Researcher: The target is general transcription factor IIH subunit 5.

Target sequence: MVNVLKGVLIECDPAMKQFLLYLDESNALGKKFIIQDIDDTHVFVIAELVNVLQERVGELMDQNAFSLTQK

Starting antibody Fv: VH: EVQLVQSGAEVKKPGESLKISCKGSGYSFTTYFIGWVRQMPGKGLEWMGIIFPAFSFIRYSPSFQGQVTISADKSISTAYLQWSSLKASDTAMYYCARWNVRGGRTAFDIWGQGTMVTVSS VL: DIQMTQSPSTLSASVGDRVTITCRASQSIDDKLAWYQQRPGKAPKLLIYKVSNLESGVPSRFSGSGSGTEFTLTISSLQPDDFATYYCQHHHSSSGGITFGQGTKVEIK

Co-folded model of the target and the binder:
Amino acid sequence: MVNVLKGVLIECDPAMKQFLLYLDESNALGKKFIIQDIDDTHVFVIAELVNVLQERVGELMDQNAFSLTQK
Amino acid sequence: EVQLVQSGAEVKKPGESLKISCKGSGYSFTTYFIGWVRQMPGKGLEWMGIIFPAFSFIRYSPSFQGQVTISADKSISTAYLQWSSLKASDTAMYYCARWNVRGGRTAFDIWGQGTMVTVSS
Amino acid sequence: DIQMTQSPSTLSASVGDRVTITCRASQSIDDKLAWYQQRPGKAPKLLIYKVSNLESGVPSRFSGSGSGTEFTLTISSLQPDDFATYYCQHHHSSSGGITFGQGTKVEIK
Repeated sequence: MVNVLKGVLIECDPAMKQFLLYLDESNALGKKFIIQDIDDTHVFVIAELVNVLQERVGELMDQNAFSLTQK
Repeated sequence: EVQLVQSGAEVKKPGESLKISCKGSGYSFTTYFIGWVRQMPGKGLEWMGIIFPAFSFIRYSPSFQGQVTISADKSISTAYLQWSSLKASDTAMYYCARWNVRGGRTAFDIWGQGTMVTVSS
Repeated sequence: DIQMTQSPSTLSASVGDRVTITCRASQSIDDKLAWYQQRPGKAPKLLIYKVSNLESGVPSRFSGSGSGTEFTLTISSLQPDDFATYYCQHHHSSSGGITFGQGTKVEIK
């Protein structure tokens, strides 16, 4: 039996790439979302989780935005 | 070569402030987490917290939340651990270490040499 | 929170011995477990990550295994440089927290 897993290639800067790896290893979405780590600026992500991931990253960045904007 | 070099040993009195440093070299400093680990004399290792310098994203161990401040200066590739008012019980060896998540590692792969902090009256 | 308990706390052994150190979790955990070696007066050194993967430059006499609540570090033939304290470490998948075991000191017999 062949199972098809749809993915989306995400392009991001190296810092965001490492943060995404941290989130995947920390199970931030309750399940693994990275299919394949491509290079320093690319990662292949489960397609159906992209919107959830974008929302979760936005939430976490907002939580830390106070520290980034408070010089 | 990848290194973390910490500031030198400190001898302080209770109530004094202190800021110790951890300078990274030989790698992209802002794209890895840096953790702080305490080792009290004769005791084991205790995780204090981590920082991701690129976003100033910080997580403290519940035991250390409010007790210390973790920070970083990206422009000089340096992380800091800071006390506003030292106690004798802060006497310990303090390590910084690089937290690596690549390849599923989730481990401290590079360690600084340690900074001994002695707080006595 | 998950507690990591190592056994034994201290172990006496001779060069050439097979040494086994156990790290036990208070509840079943995933594979985010690492082992470190700390010689007296030195910083810890990563030996094994993700239960069984040897870090680059670590001698093949070191190996790790386990799952669920019980994990082991094995030194197949103890060498003089291996007399040290060993720590396990778990990265908590659900909280992102980090916990070390209390350590196992391997002493010369």

Modeller: All structures and binding outcomes here are computed estimates, and none has been measured.

Researcher: Numbering sequentially along each chain, estimate whether heavy-chain F33W in CDR-H1 improves, impairs or maintains binding.

Modeller: The starting antibody has no reliable placement on the target, so F33's contacts are unknown. The substitution likely impairs predicted binding, and the start remains the current lead. The mutant cannot be placed reliably either, so contacts offer no explanation.

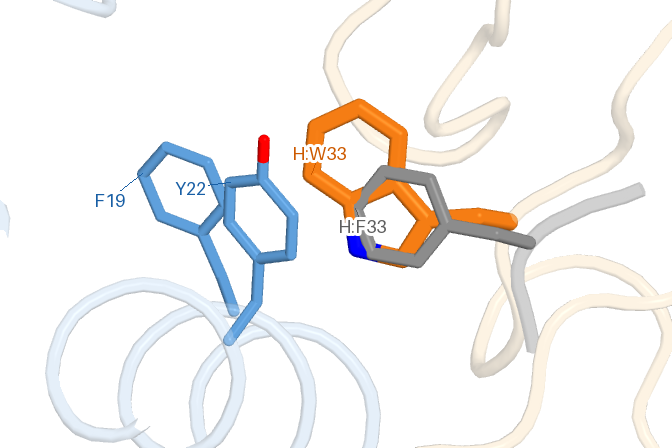
Heavy-chain F33W with target F19 and Y22, showing the old side chain in gray, the new in orange and target residues in blue. Throughout, dashed lines are the polar contacts of just the one model drawn; the description keeps to bonds found in a majority of the models.

Researcher: Would heavy-chain I50T with I58V, in CDR-H2, be a gain or a loss?

Modeller: The contacts of both isoleucines are likewise unknown. The prediction is neither gain nor loss, so the pair is not kept. Neither smaller side chain touches the target consistently.

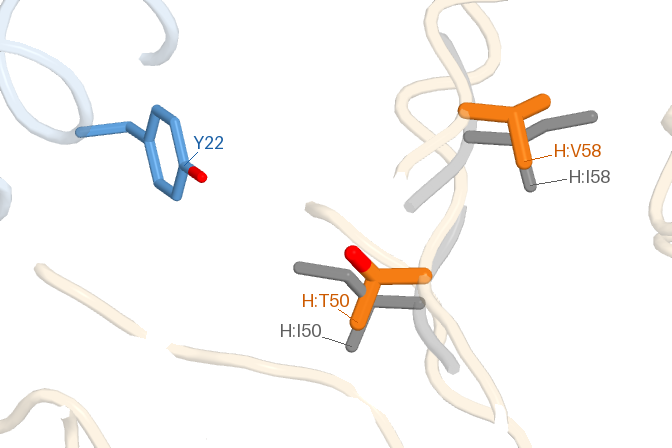
Heavy-chain I50T and I58V with target Y22.

Researcher: Does light-chain S94D in CDR-L3 strengthen the antibody's hold?

Modeller: The serine has no contacts that can be trusted. Predicted binding does strengthen, and this mutant becomes the current lead. The aspartate only grazes target S26 and N27, where a helix gives way to a loop. A carboxylate may suit these polar neighbours, but such light contact explains little.

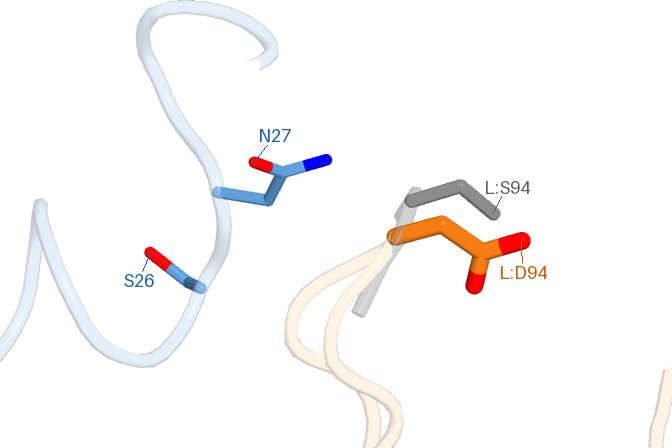
Light-chain S94D with target S26 and N27.

Researcher: Is heavy-chain F55D in CDR-H2 a favourable change?

Modeller: F55 rests against target M16, F19 and M61, with a backbone hydrogen bond to target N64. The change is predicted to be highly unfavourable and is dropped. The mutant has no dependable binding position, probably because a small, charged side chain cannot replace a ring on this hydrophobic patch.

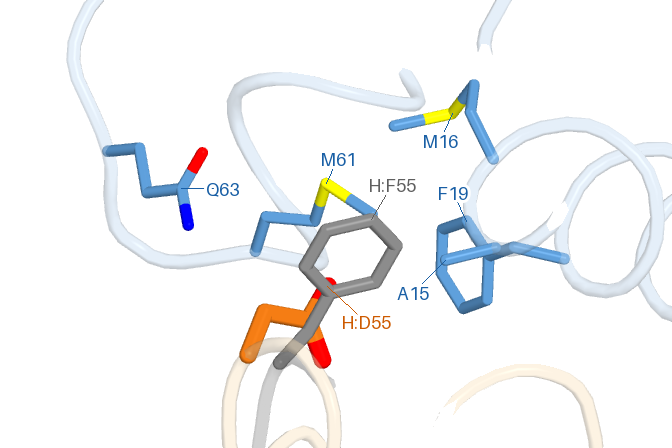
Heavy-chain F55D with target A15, M16, F19, M61 and Q63.

Researcher: With heavy-chain T31Q and F57L, does the antibody become less sticky toward the target?

Modeller: T31 in CDR-H1 lies against target P14 and A15, and F57 in CDR-H2 against target F19 and Y22. The mutant is predicted to be far less sticky and is set aside. Its placement becomes uncertain. Losing an aromatic ring or lengthening the polar side chain could be responsible, and their effects cannot be separated.

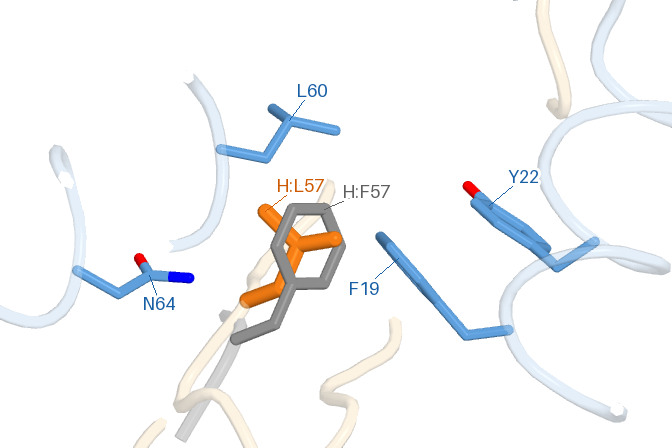
Heavy-chain F57L with target F19, Y22, L60 and N64.

Researcher: Estimate what heavy-chain F52I in CDR-H2 does to binding.

Modeller: F52 covers A15, Q18 and F19 on a target helix. Isoleucine is expected to impair binding, so phenylalanine stays. No clear binding arrangement emerges, perhaps because a branched side chain cannot span neighbouring helical turns as the flat ring does.

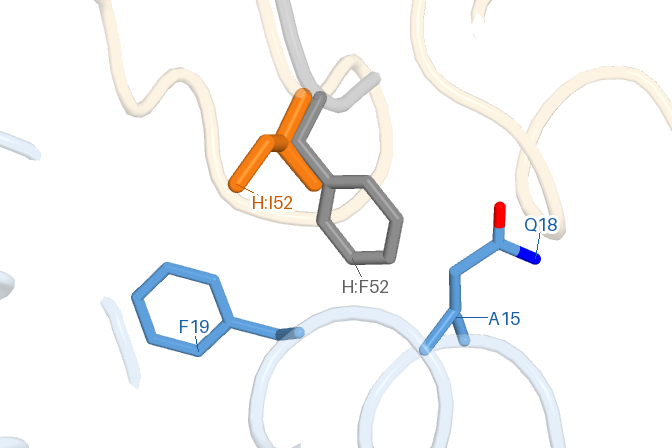
Heavy-chain F52I with target A15, Q18 and F19.

Researcher: Would heavy-chain I58V with R59N be a gain or a loss?

Modeller: In CDR-H2, I58 makes no lasting target contact, while R59 hydrogen-bonds to target Y22. Computed binding is about the same, so the current lead stands. V58 also lacks steady contact, and N59 retains the hydrogen bond. This suggests that position 59 can serve the tyrosine without a positive charge.

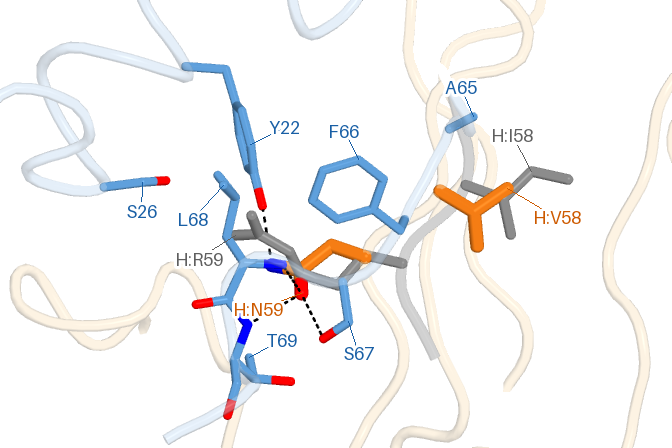
Heavy-chain I58V and R59N with target Y22, S26 and A65 through T69.

Researcher: Do heavy-chain S56F and R102Y tighten the hold?

Modeller: S56 in CDR-H2 brushes target N64, and R102 in CDR-H3 forms a salt bridge with target D40. Modelled binding gets weaker, and neither is kept. F56 still only brushes N64, while Y102 leans on target L21. The lost charge pair may outweigh that packing, though the bulk at 56 could also contribute.

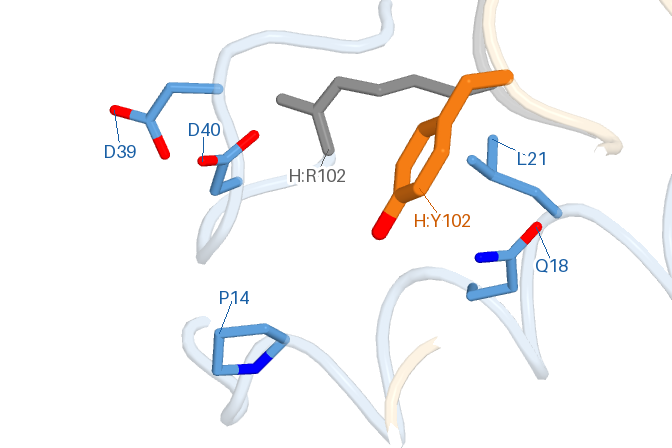
Heavy-chain R102Y with target P14, Q18, L21, D39 and D40.

Researcher: Could you say whether heavy-chain T106L in CDR-H3 is favourable?

Modeller: T106 sits against target E25. The prediction is favourable, and leucine joins light-chain D94 in the current lead. It also meets E25, and may cover the glutamate's nonpolar stem better. Elsewhere, heavy-chain R102 gains packing on target Q18 but loses its D40 salt bridge, heavy-chain F33 stops packing against Q18, and light-chain K32 against E25. With so many shifts, the cause is uncertain.

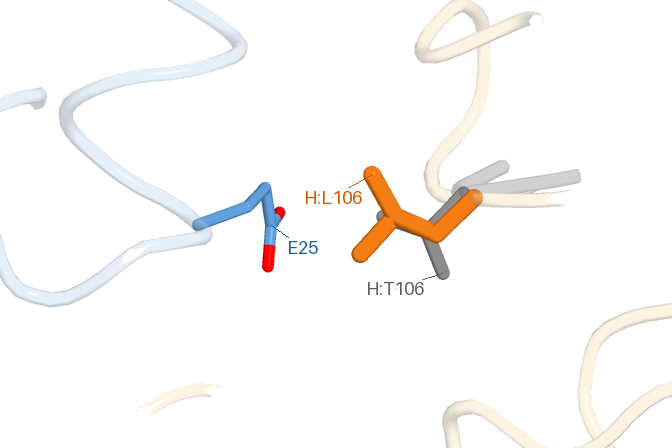
Heavy-chain T106L with target E25.

Researcher: With heavy-chain T31L and light-chain H91F, is the antibody less sticky?

Modeller: T31 contacts target P14 and A15, while H91 in CDR-L3 only skims target Y22, E25 and S26. The mutant is predicted to be stickier, and both substitutions carry forward. L31 keeps the same partners, F91 settles firmly against all three of its neighbours, and heavy-chain F33 loses its packing with target F19. Better nonpolar coverage plausibly helps, but neither substitution can be credited alone.

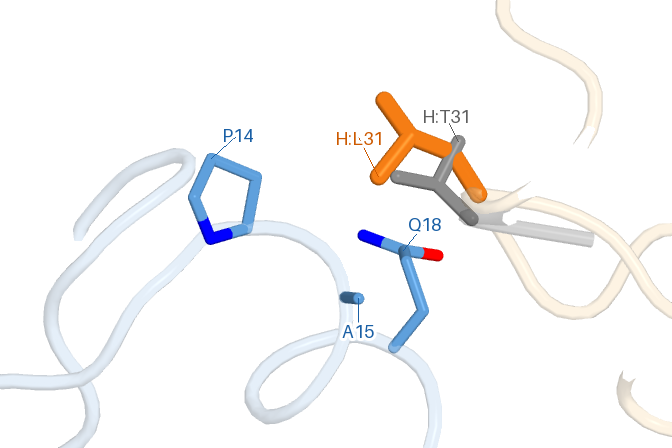
Heavy-chain T31L with target P14, A15 and Q18.

Researcher: In this background, does heavy-chain F52I improve, impair or maintain binding?

Modeller: F52 still spans target A15, Q18 and F19. The substitution is predicted to impair binding severely and is rejected again. Of those three, isoleucine reaches only F19. Heavy-chain F33 picks up Q18, but apparently cannot make up for the missing ring's breadth.

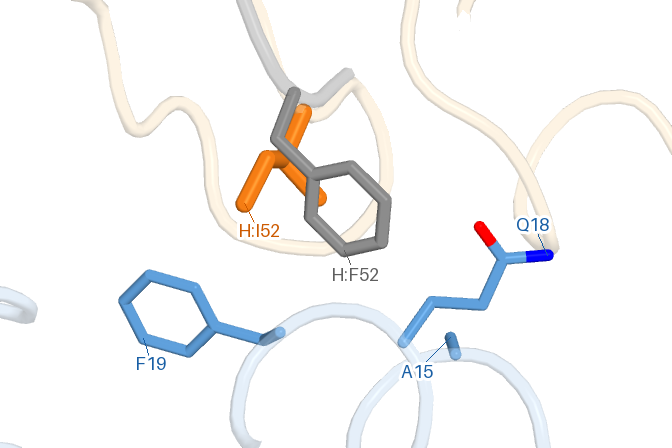
Heavy-chain F52I with target A15, Q18 and F19.

Researcher: Would heavy-chain L106V be a gain or a loss?

Modeller: L106 presses against target E25. Valine is a large predicted loss, so leucine stays. V106 has no stable target contact, although light-chain K32 regains packing with E25. Valine probably lacks the reach, and it has no hydroxyl, which may have helped the similarly short threonine stay beside the glutamate.

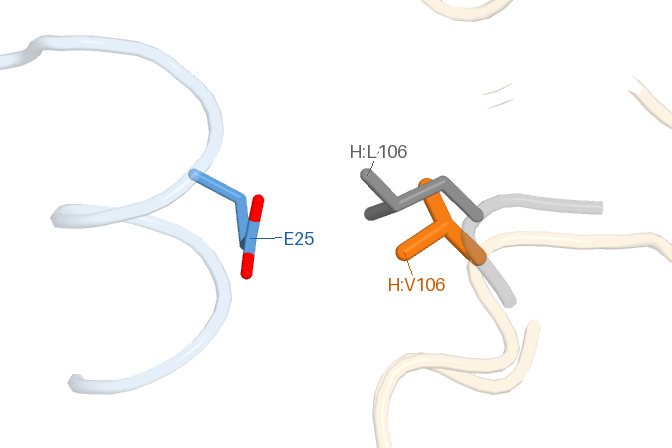
Heavy-chain L106V with target E25.

Researcher: Does heavy-chain I58L with R102H strengthen binding?

Modeller: I58 has no regular target partner, and R102 at this stage only grazes target Q18. Predicted binding gets much weaker, and the pair is discarded. L58 remains unengaged, H102 lightly touches target Q18 and D40, and heavy-chain V101 gains packing with Q18. These contacts do not explain so large a drop. Less positive charge near D40 might matter, as might a change in CDR-H2 shape.

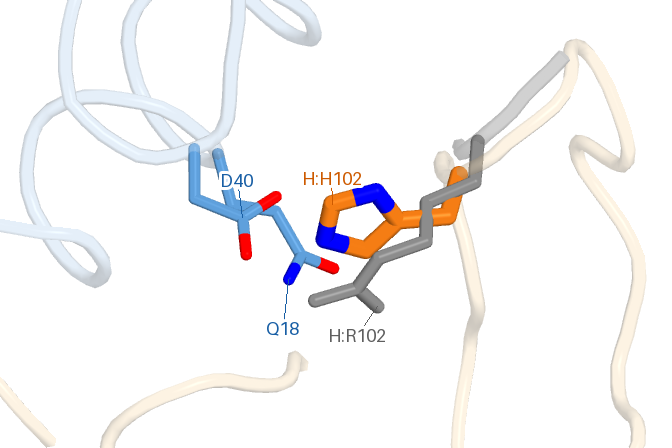
Heavy-chain R102H with target Q18 and D40.

Researcher: Is heavy-chain W99F with light-chain S93G a favourable change?

Modeller: W99 in CDR-H3 has marginal contact with target Y22, and S93 in CDR-L3 shares a backbone-to-backbone hydrogen bond with target N27. The pair is computed to be favourable and enters the current lead. F99 has no persistent target contact, and G93 merely skims target E25, S26 and N27. The contacts do not account for the gain, though smaller residues might let the loops settle more comfortably.

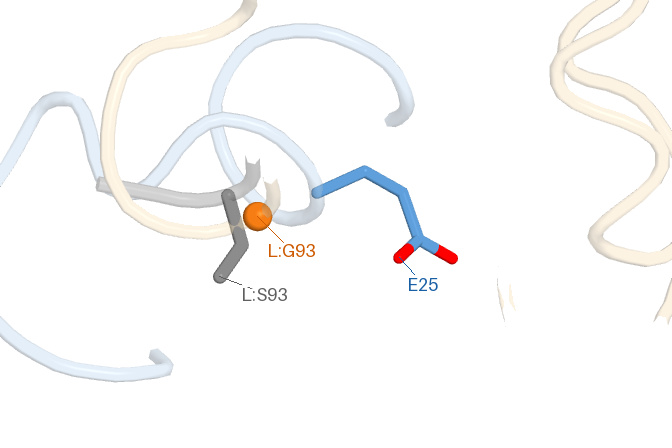
Light-chain S93G with target E25.

Researcher: Does heavy-chain L106M make the antibody less sticky?

Modeller: L106 still rests on target E25. The mutant is predicted to be about equally sticky, so leucine is retained. Methionine reaches both target Y22 and E25. Heavy-chain R102 trades its salt bridge to target D40, present again in the current lead, for a hydrogen bond to Q18, and light-chain G93 gains a backbone hydrogen bond with target N27. These changes may cancel out.

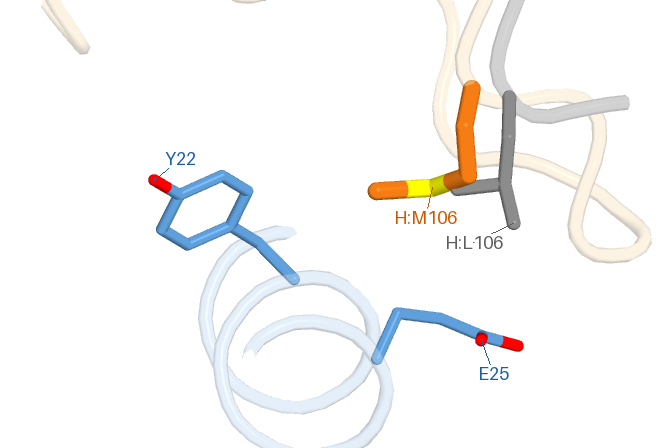
Heavy-chain L106M with target Y22 and E25.

Researcher: Which design is best overall?

Modeller: The one carrying heavy-chain T31L, W99F and T106L with light-chain H91F, S93G and S94D. Its predicted binding is far better than the start's, and its interface is modelled with confidence.

Final sequence: VH: EVQLVQSGAEVKKPGESLKISCKGSGYSFTLYFIGWVRQMPGKGLEWMGIIFPAFSFIRYSPSFQGQVTISADKSISTAYLQWSSLKASDTAMYYCARFNVRGGRLAFDIWGQGTMVTVSS VL: DIQMTQSPSTLSASVGDRVTITCRASQSIDDKLAWYQQRPGKAPKLLIYKVSNLESGVPSRFSGSGSGTEFTLTISSLQPDDFATYYCQHFHGDSGGITFGQGTKVEIK

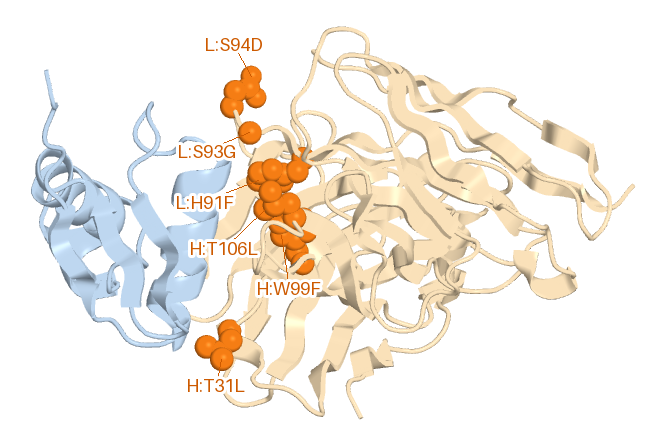
The final complex, with the target pale blue, the antibody pale orange and side chains that differ from the start as orange spheres.

Researcher: What does this target want from a binder?

Modeller: The predictions favour broad nonpolar coverage of the target's helical face from P14 to S26. Aromatic rings form the core: heavy-chain F52, F55 and F57 surround target F19, with F55 extending to target M16 and M61, and F57 to Y22 and L60. Single substitutions support F52 and F55, while the evidence for F57 comes from a pair. Heavy-chain F33, I50 and V101 and light-chain F91 gather around target Y22, which hydrogen-bonds to either arginine or asparagine at heavy-chain 59. Heavy-chain L31 covers target P14 and A15.

Beside target E25, the predictions favour a longer nonpolar residue at heavy-chain 106, either leucine or methionine. They also favour aspartate at light-chain 94, near target S26 and N27. In the final model, light-chain K32 and heavy-chain R102 form salt bridges with target E25 and D40 respectively, though no mutant isolates their value.

For predicted binding, avoid aspartate on the hydrophobic patch at heavy-chain 55, isoleucine in place of the ring at 52, and valine at 106. Be cautious about replacing heavy-chain F57 or R102, since every pair that does so fares worse.